The target is a PqqD family protein with the sequence: MKLAVEMAVMELDGEISAVAVGEDSAKFRGMLRLNETAAEIVRMLAEDTTFEQMHKALCEQYDESAPEEIAAMLTDFLKQLDTEGLLAV

The starting nanobody, numbered sequentially rather than by an antibody scheme, is: DVQLVESGGGLVQPGGSLRLSCAASGFSFSLYTMGWFRQAPGKEREFIGAIGNSGSRAYYAVSEKGRFTISRDNSKNTLYLQMNSLRPEDTAVYYCAAPPPGIVPLSDPGKYKYWGQGTLVTVSS

All structures and effects on binding described here are computed, not measured.

The first design carries V104L in CDR3, and predicted binding is weaker than for the starting nanobody, which remains the reference. Binder V104 forms a backbone-to-backbone hydrogen bond with target R33 and lies against R33, L34 and N35. With leucine, the complex cannot be modelled reliably. Valine is compact and favors an extended backbone, which may suit this close pairing with a target strand.

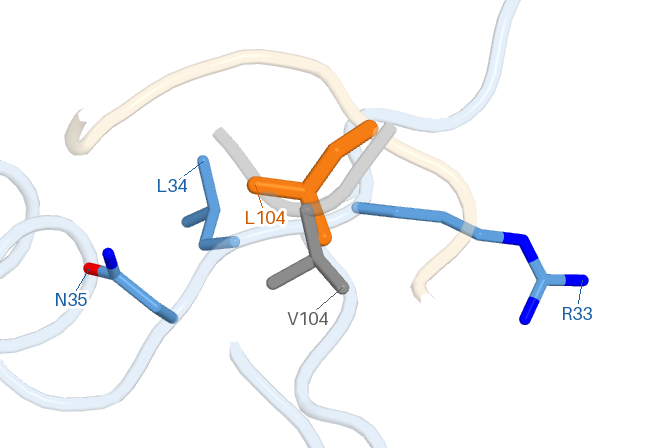
V104L beside target R33, L34 and N35, with the old side chain in gray, the new one in orange and target residues in blue. Throughout, dashed lines are the polar contacts of just the one model drawn; only those that persist from model to model count as bonds in the text.

With R57K+Y59H in CDR2, predicted binding is unchanged, and the reference is kept. Binder R57 forms salt bridges with target E11 and E36, hydrogen-bonds to the G14 backbone and contacts G14 and I16, whereas lysine only rests against G14. Histidine at binder position 59 retains little of the tyrosine's contact with target E15. These losses carry no apparent cost, suggesting that the original interactions contribute little net benefit.

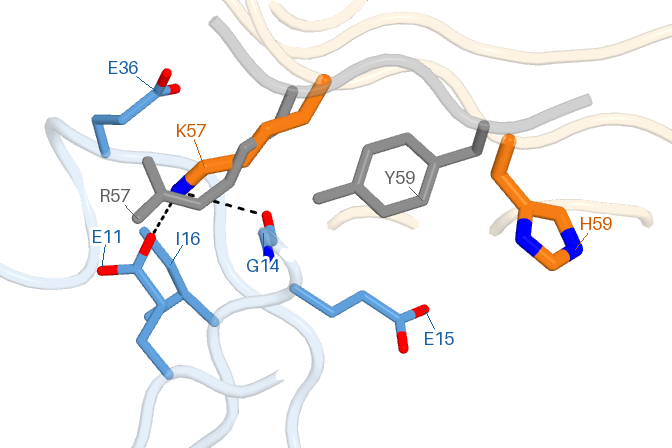
R57K+Y59H with target E11, G14, E15, I16 and E36.

The replacement P101N in CDR3 is predicted to impair binding and is not retained. Binder P101 sits against M73 and D76 on a target helix, and its backbone hydrogen-bonds to target Q80. The asparagine design has no dependable pose, so the cause is uncertain, although the amide side chain may fit poorly in this space.

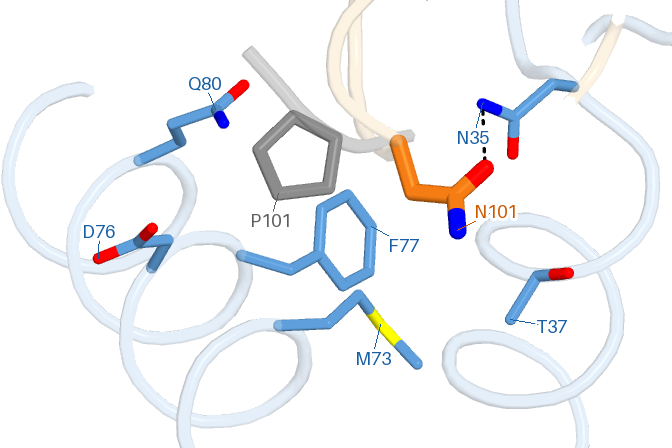
P101N near target N35, T37, M73, D76, F77 and Q80.

Y59K+G102N ranks lower than the reference and is set aside. In the reference, binder Y59 contacts target E15, and binder G102 pairs its backbone with that of target N35. The new design's placement is uncertain. A side chain at position 102 could obstruct the close approach that glycine allows, but the effects of the two replacements cannot be separated.

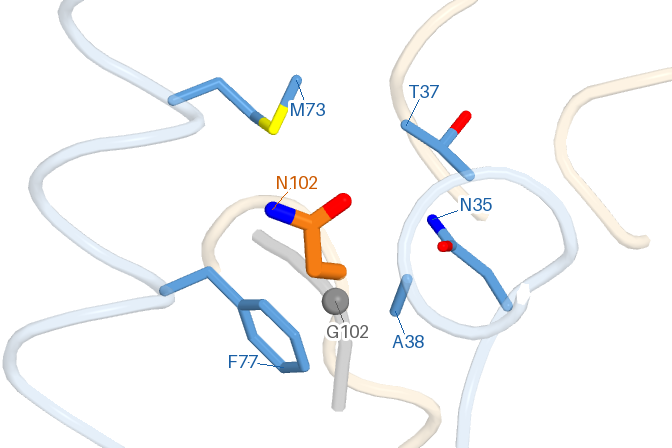
G102N with target N35, T37, A38, M73 and F77.

L31I+G52N, in CDR1 and CDR2, leaves predicted binding about the same and is not carried forward. Like leucine, binder I31 contacts target Y62 and M73 and makes a backbone hydrogen bond to N35, but it misses I70. Binder N52 and the S54 backbone gain hydrogen bonds to target E36, while binder S56 loses its bond to E36 and R57 its polar links to target E11 and G14. Gains and losses may roughly cancel.

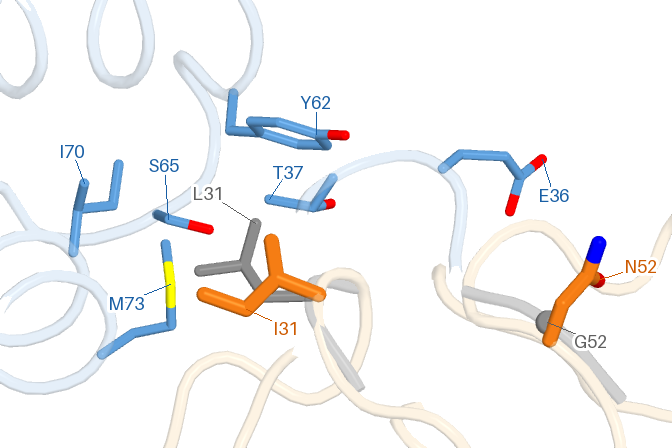
L31I+G52N among target E36, T37, Y62, I70 and M73.

Predicted binding is improved by S30R+A58I, and this design becomes the reference. In CDR1, binder S30 only grazes target S65, whereas the longer, positively charged arginine reaches target E64 and forms a salt bridge. Neither alanine nor isoleucine at binder position 58 has a stable target contact, although neighboring R57 gains packing against target E36. The salt bridge is a plausible source of the gain, but S30R is not tested alone.

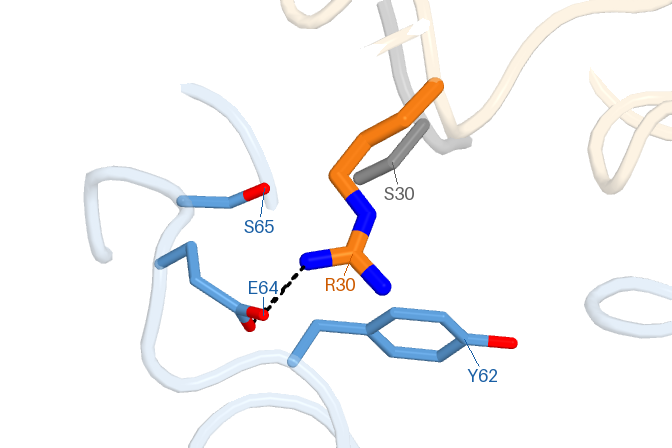
S30R beside target Y62, E64 and S65.

V104D reduces predicted binding relative to the new reference, so valine stays. Binder D104 preserves the backbone bond to target R33 and contact with R33 and L34, but no longer packs against N35. Elsewhere, binder Y59 gains a hydrogen bond to the target G14 backbone. Together with V104L, this suggests that the site favors valine's small, branched, nonpolar shape over either extra length or a negative charge.

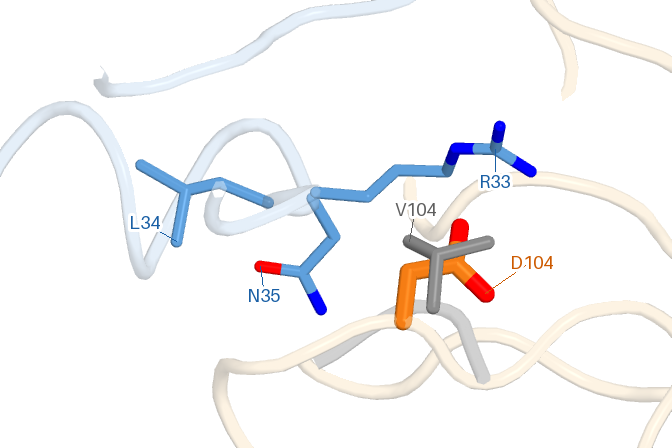
V104D alongside target R33, L34 and N35.

For F27R+L31H in CDR1, predicted binding is much weaker, and neither replacement is kept. Binder F27 makes only marginal contact with target E69, while binder L31 lies against target Y62 and M73 and bonds through its backbone to N35. No reliable pose emerges for the new design. Placing a polar histidine on this hydrophobic patch may be costly, though the loss of F27 could also disturb the loop.

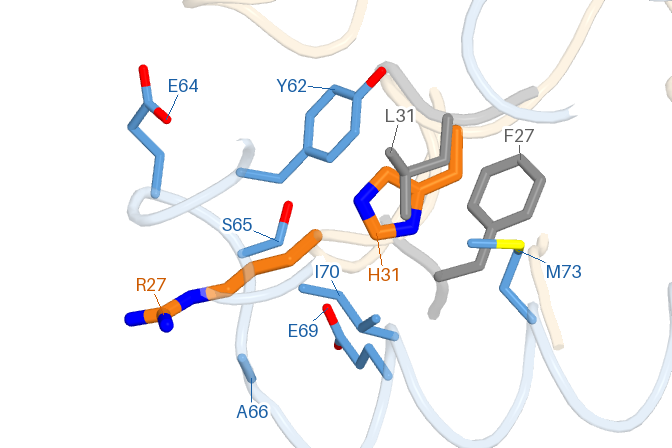
F27R+L31H, laid onto the earlier design's pose, with target Y62, E64, S65, E69, I70 and M73.

L31G+V104L ranks far lower, leaving the reference in place. Its contacts cannot be assigned with confidence. Glycine removes the binder side chain that covers target Y62 and M73, and leucine replaces the valine lying along target R33, L34 and N35. V104L alone is unfavorable in the starting nanobody, and the larger drop here is consistent with an added penalty for losing binder L31.

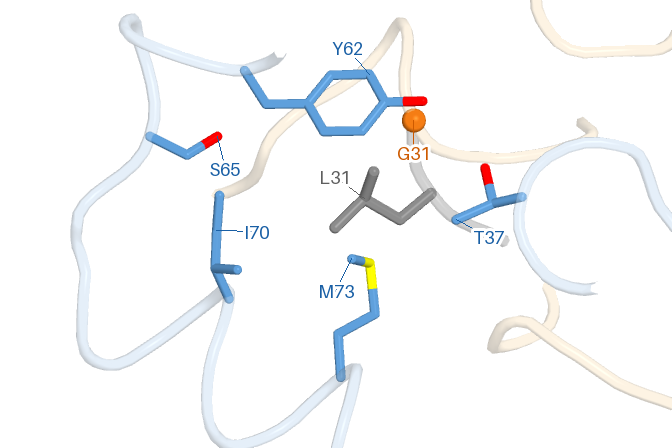
L31G near target T37, Y62, S65, I70 and M73.

R57S is predicted to improve binding and is carried into the reference. The arginine's salt bridges with target E11 and E36 and its contacts with G14 disappear. Serine still touches target I16 and hydrogen-bonds to E36 through both side chain and backbone. Binder N53 gains bonds to target N35 and the T37 backbone, and the binder S54 backbone gains one to E36, although binder L31 loses its bond to N35. A short polar residue may let CDR2 settle more closely around target E36 than arginine or lysine does.

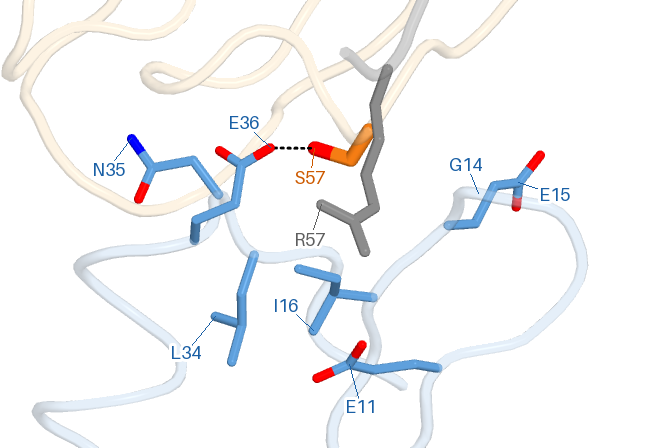
R57S with target E11, G14, I16, N35 and E36.

With G52S+I58V, predicted binding is reduced, and the design is dropped. Binder S52 adds a hydrogen bond to target E36, which glycine scarcely touches, but V58 lacks the backbone pairing with target G14 that I58 makes in the current reference. Binder L31 and S57 gain bonds to target N35 and G14, respectively, while L31 loses contact with target I70 and binder N53 loses bonds to E36 and T37. The added bonds may come at the expense of the surrounding fit, with neither replacement identifiable as the cause.

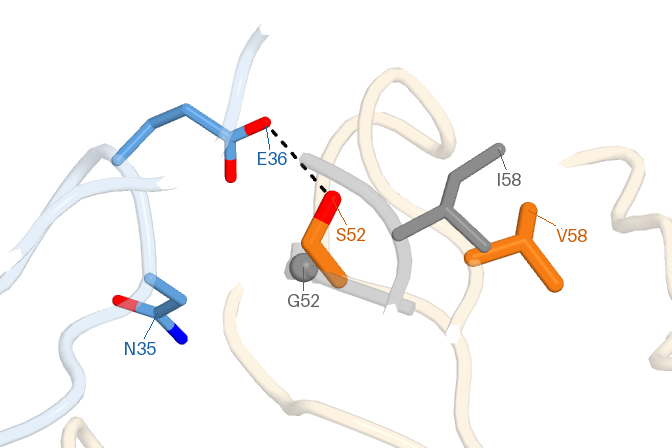
G52S+I58V, shown with target N35 and E36.

P99L+P101S in CDR3 gives stronger predicted binding and becomes the reference. Binder L99 packs against target N35, where proline has no persistent contact. Binder S101 keeps the contact with target M73 and the backbone bond to Q80, gives up D76, and adds hydrogen bonds to T37 and the A38 backbone. CDR1 also gains contacts with target S65 and E69, while binder N53 loses some with N35 and E36. A small hydroxyl appears well suited to the start of this target helix, though either replacement could account for the gain.

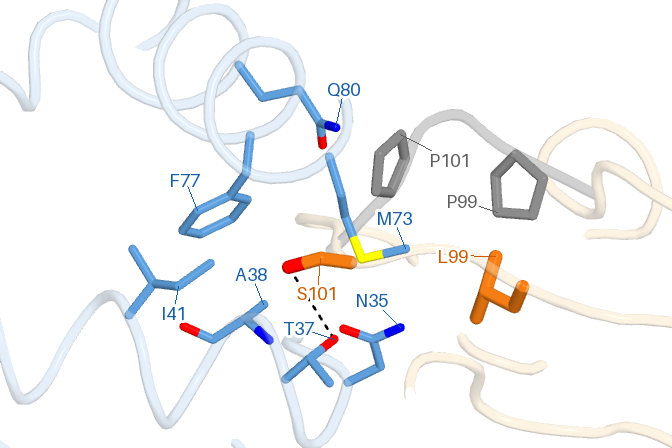
P99L+P101S among target N35, T37, A38, M73 and Q80.

S101R is predicted to impair binding severely, so serine is retained. The replacement removes the binder hydroxyl that bonds to target T37 and A38, and the nanobody can no longer be placed reliably. Arginine is probably too large for the space between target T37 and M73. A size limit would fit the tolerance of proline and serine here, as well as the lower ranking of asparagine.

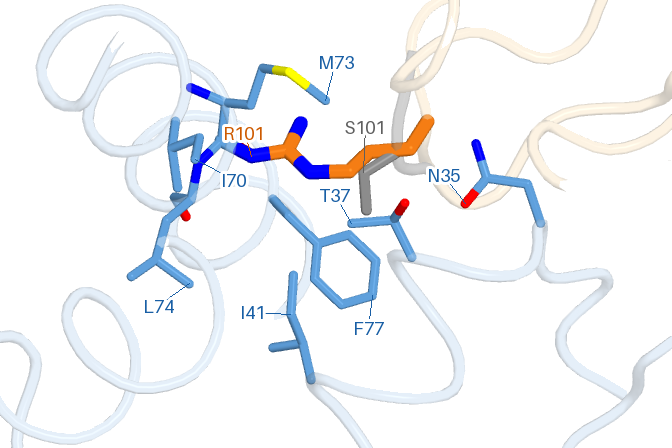
S101R with target N35, T37, I41, M73 and F77.

Predicted binding is greatly reduced with S56G+I103R, which is not adopted. Binder I103 occupies a largely hydrophobic site formed by target L32, L34, F77, Q80 and L81. Arginine keeps L32 and forms a salt bridge with target E84, but loses the other contacts, including the backbone bond to Q80. Binder G56 lacks the serine's bond to target E36. Binder V104 gains packing, while L99 loses its contact with target N35 and S101 its bond to Q80. The salt bridge probably cannot make up for the vacated site, although S56G may share in the loss.

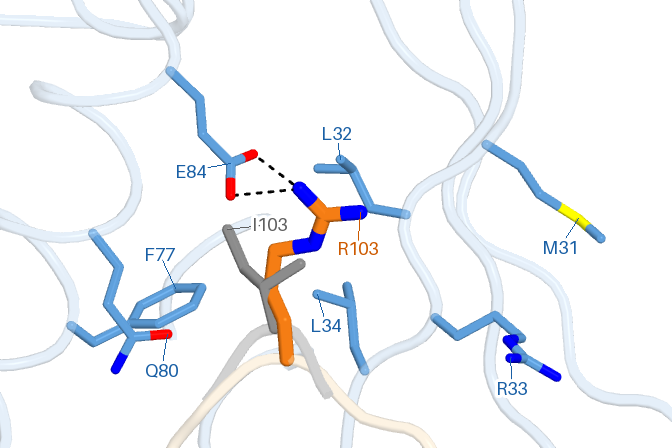
I103R near target L32, L34, F77, Q80 and E84.

The design with L31Y+G102Y ranks far below the reference and is discarded. Binder L31 is by now surrounded by target Y62, S65, E69, I70 and M73, and the binder G102 backbone bonds to both the backbone and side chain of target N35. The tyrosine design yields no trustworthy arrangement of the complex. An aromatic ring could plausibly crowd either position.

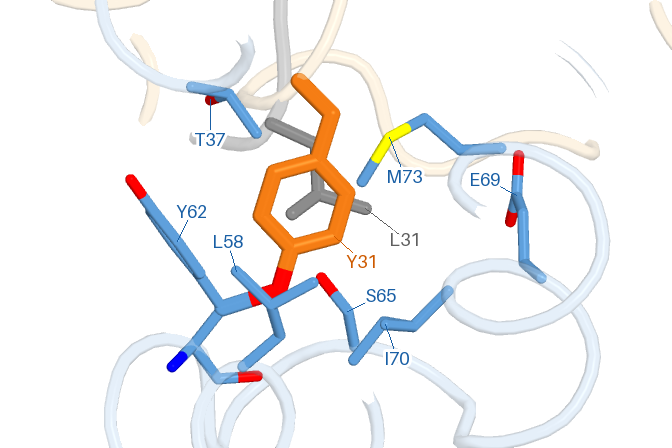
L31Y among target Y62, S65, E69, I70 and M73.

S54A+I103P makes predicted binding much weaker, and the reference stands. Binder A54 keeps its backbone bond to target E36 but has no hydroxyl to offer it. Binder P103 still touches target L32, F77 and Q80, yet loses L34, L81 and the backbone bond to Q80. Binder N53 rearranges its contacts, and L31 loses those with target I70 and M73. As with I103R, incomplete filling of the hydrophobic site is a likely cause, though again a second replacement is present.

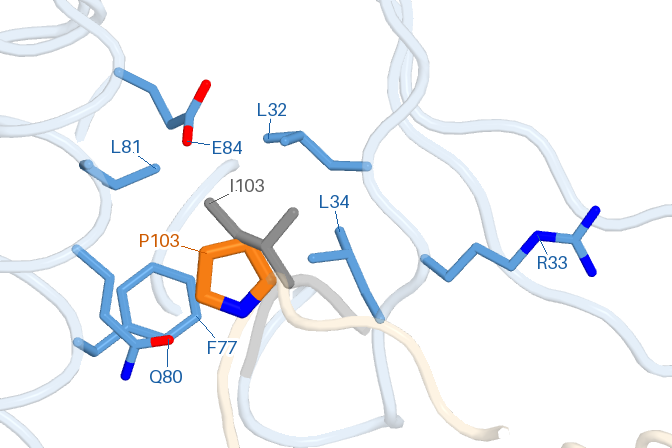
I103P with target L32, L34, F77, Q80 and L81.

I58T reduces predicted binding, and isoleucine is kept. Both residues only brush target D13 and G14, so their direct contacts do not explain the result. Elsewhere, binder S56 loses its hydrogen bond to target E36, and binder Y59 and L99 lose packing against target G14 and N35, respectively. Isoleucine may therefore act indirectly, by supporting the shape of CDR2.

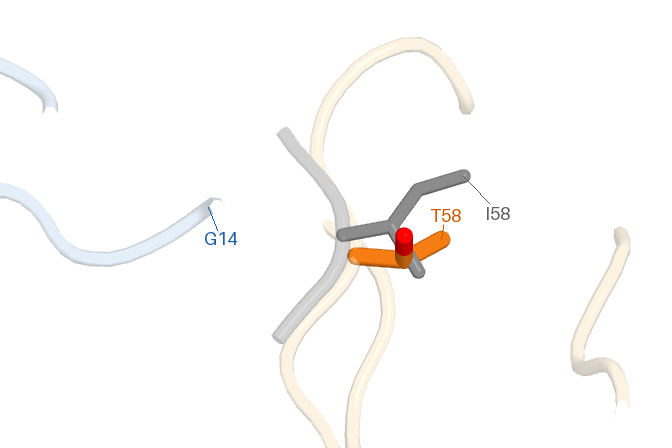
I58T beside target G14.

The best design overall carries S30R+R57S+A58I+P99L+P101S. It ranks far higher than the starting nanobody, and its interface is predicted with moderate confidence. Its sequence is: DVQLVESGGGLVQPGGSLRLSCAASGFSFRLYTMGWFRQAPGKEREFIGAIGNSGSSIYYAVSEKGRFTISRDNSKNTLYLQMNSLRPEDTAVYYCAALPSGIVPLSDPGKYKYWGQGTLVTVSS

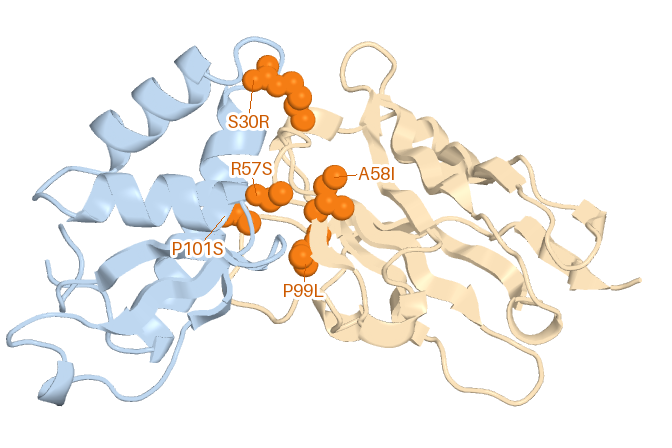
The whole final complex, with the target in pale blue, the binder in pale orange and the side chains that differ from the start as orange spheres.

The predictions favor a binder that covers the target's hydrophobic patches and surrounds the polar N35–T37 segment with hydrogen-bonding groups. In CDR1, this means an aliphatic residue at position 31, leucine or isoleucine, against target Y62 and M73, probably helped by arginine at 30 facing target E64. In CDR2, short polar side chains are preferred: binder N53, S54 and S56 gather around target E36, and serine at 57, which bonds to target E11 in the final model, outranks arginine. Isoleucine at 58 is favored over threonine despite little direct contact.

In CDR3, the favored arrangement has leucine at 99 against target N35, a small residue such as serine at 101 beside target T37, and glycine at 102 and valine at 104 pairing with the target backbone at N35 and R33. Isoleucine at 103 fills the site lined by target L32, L34, F77 and L81. The predictions argue against larger side chains at binder position 101 and against leucine or aspartate at 104. On the less direct evidence of paired replacements, they also disfavor adding a side chain at 102, arginine or proline at 103, and glycine, histidine or tyrosine at 31. An added salt bridge or hydrogen bond is not expected to help when the surrounding packing or backbone pairing is lost.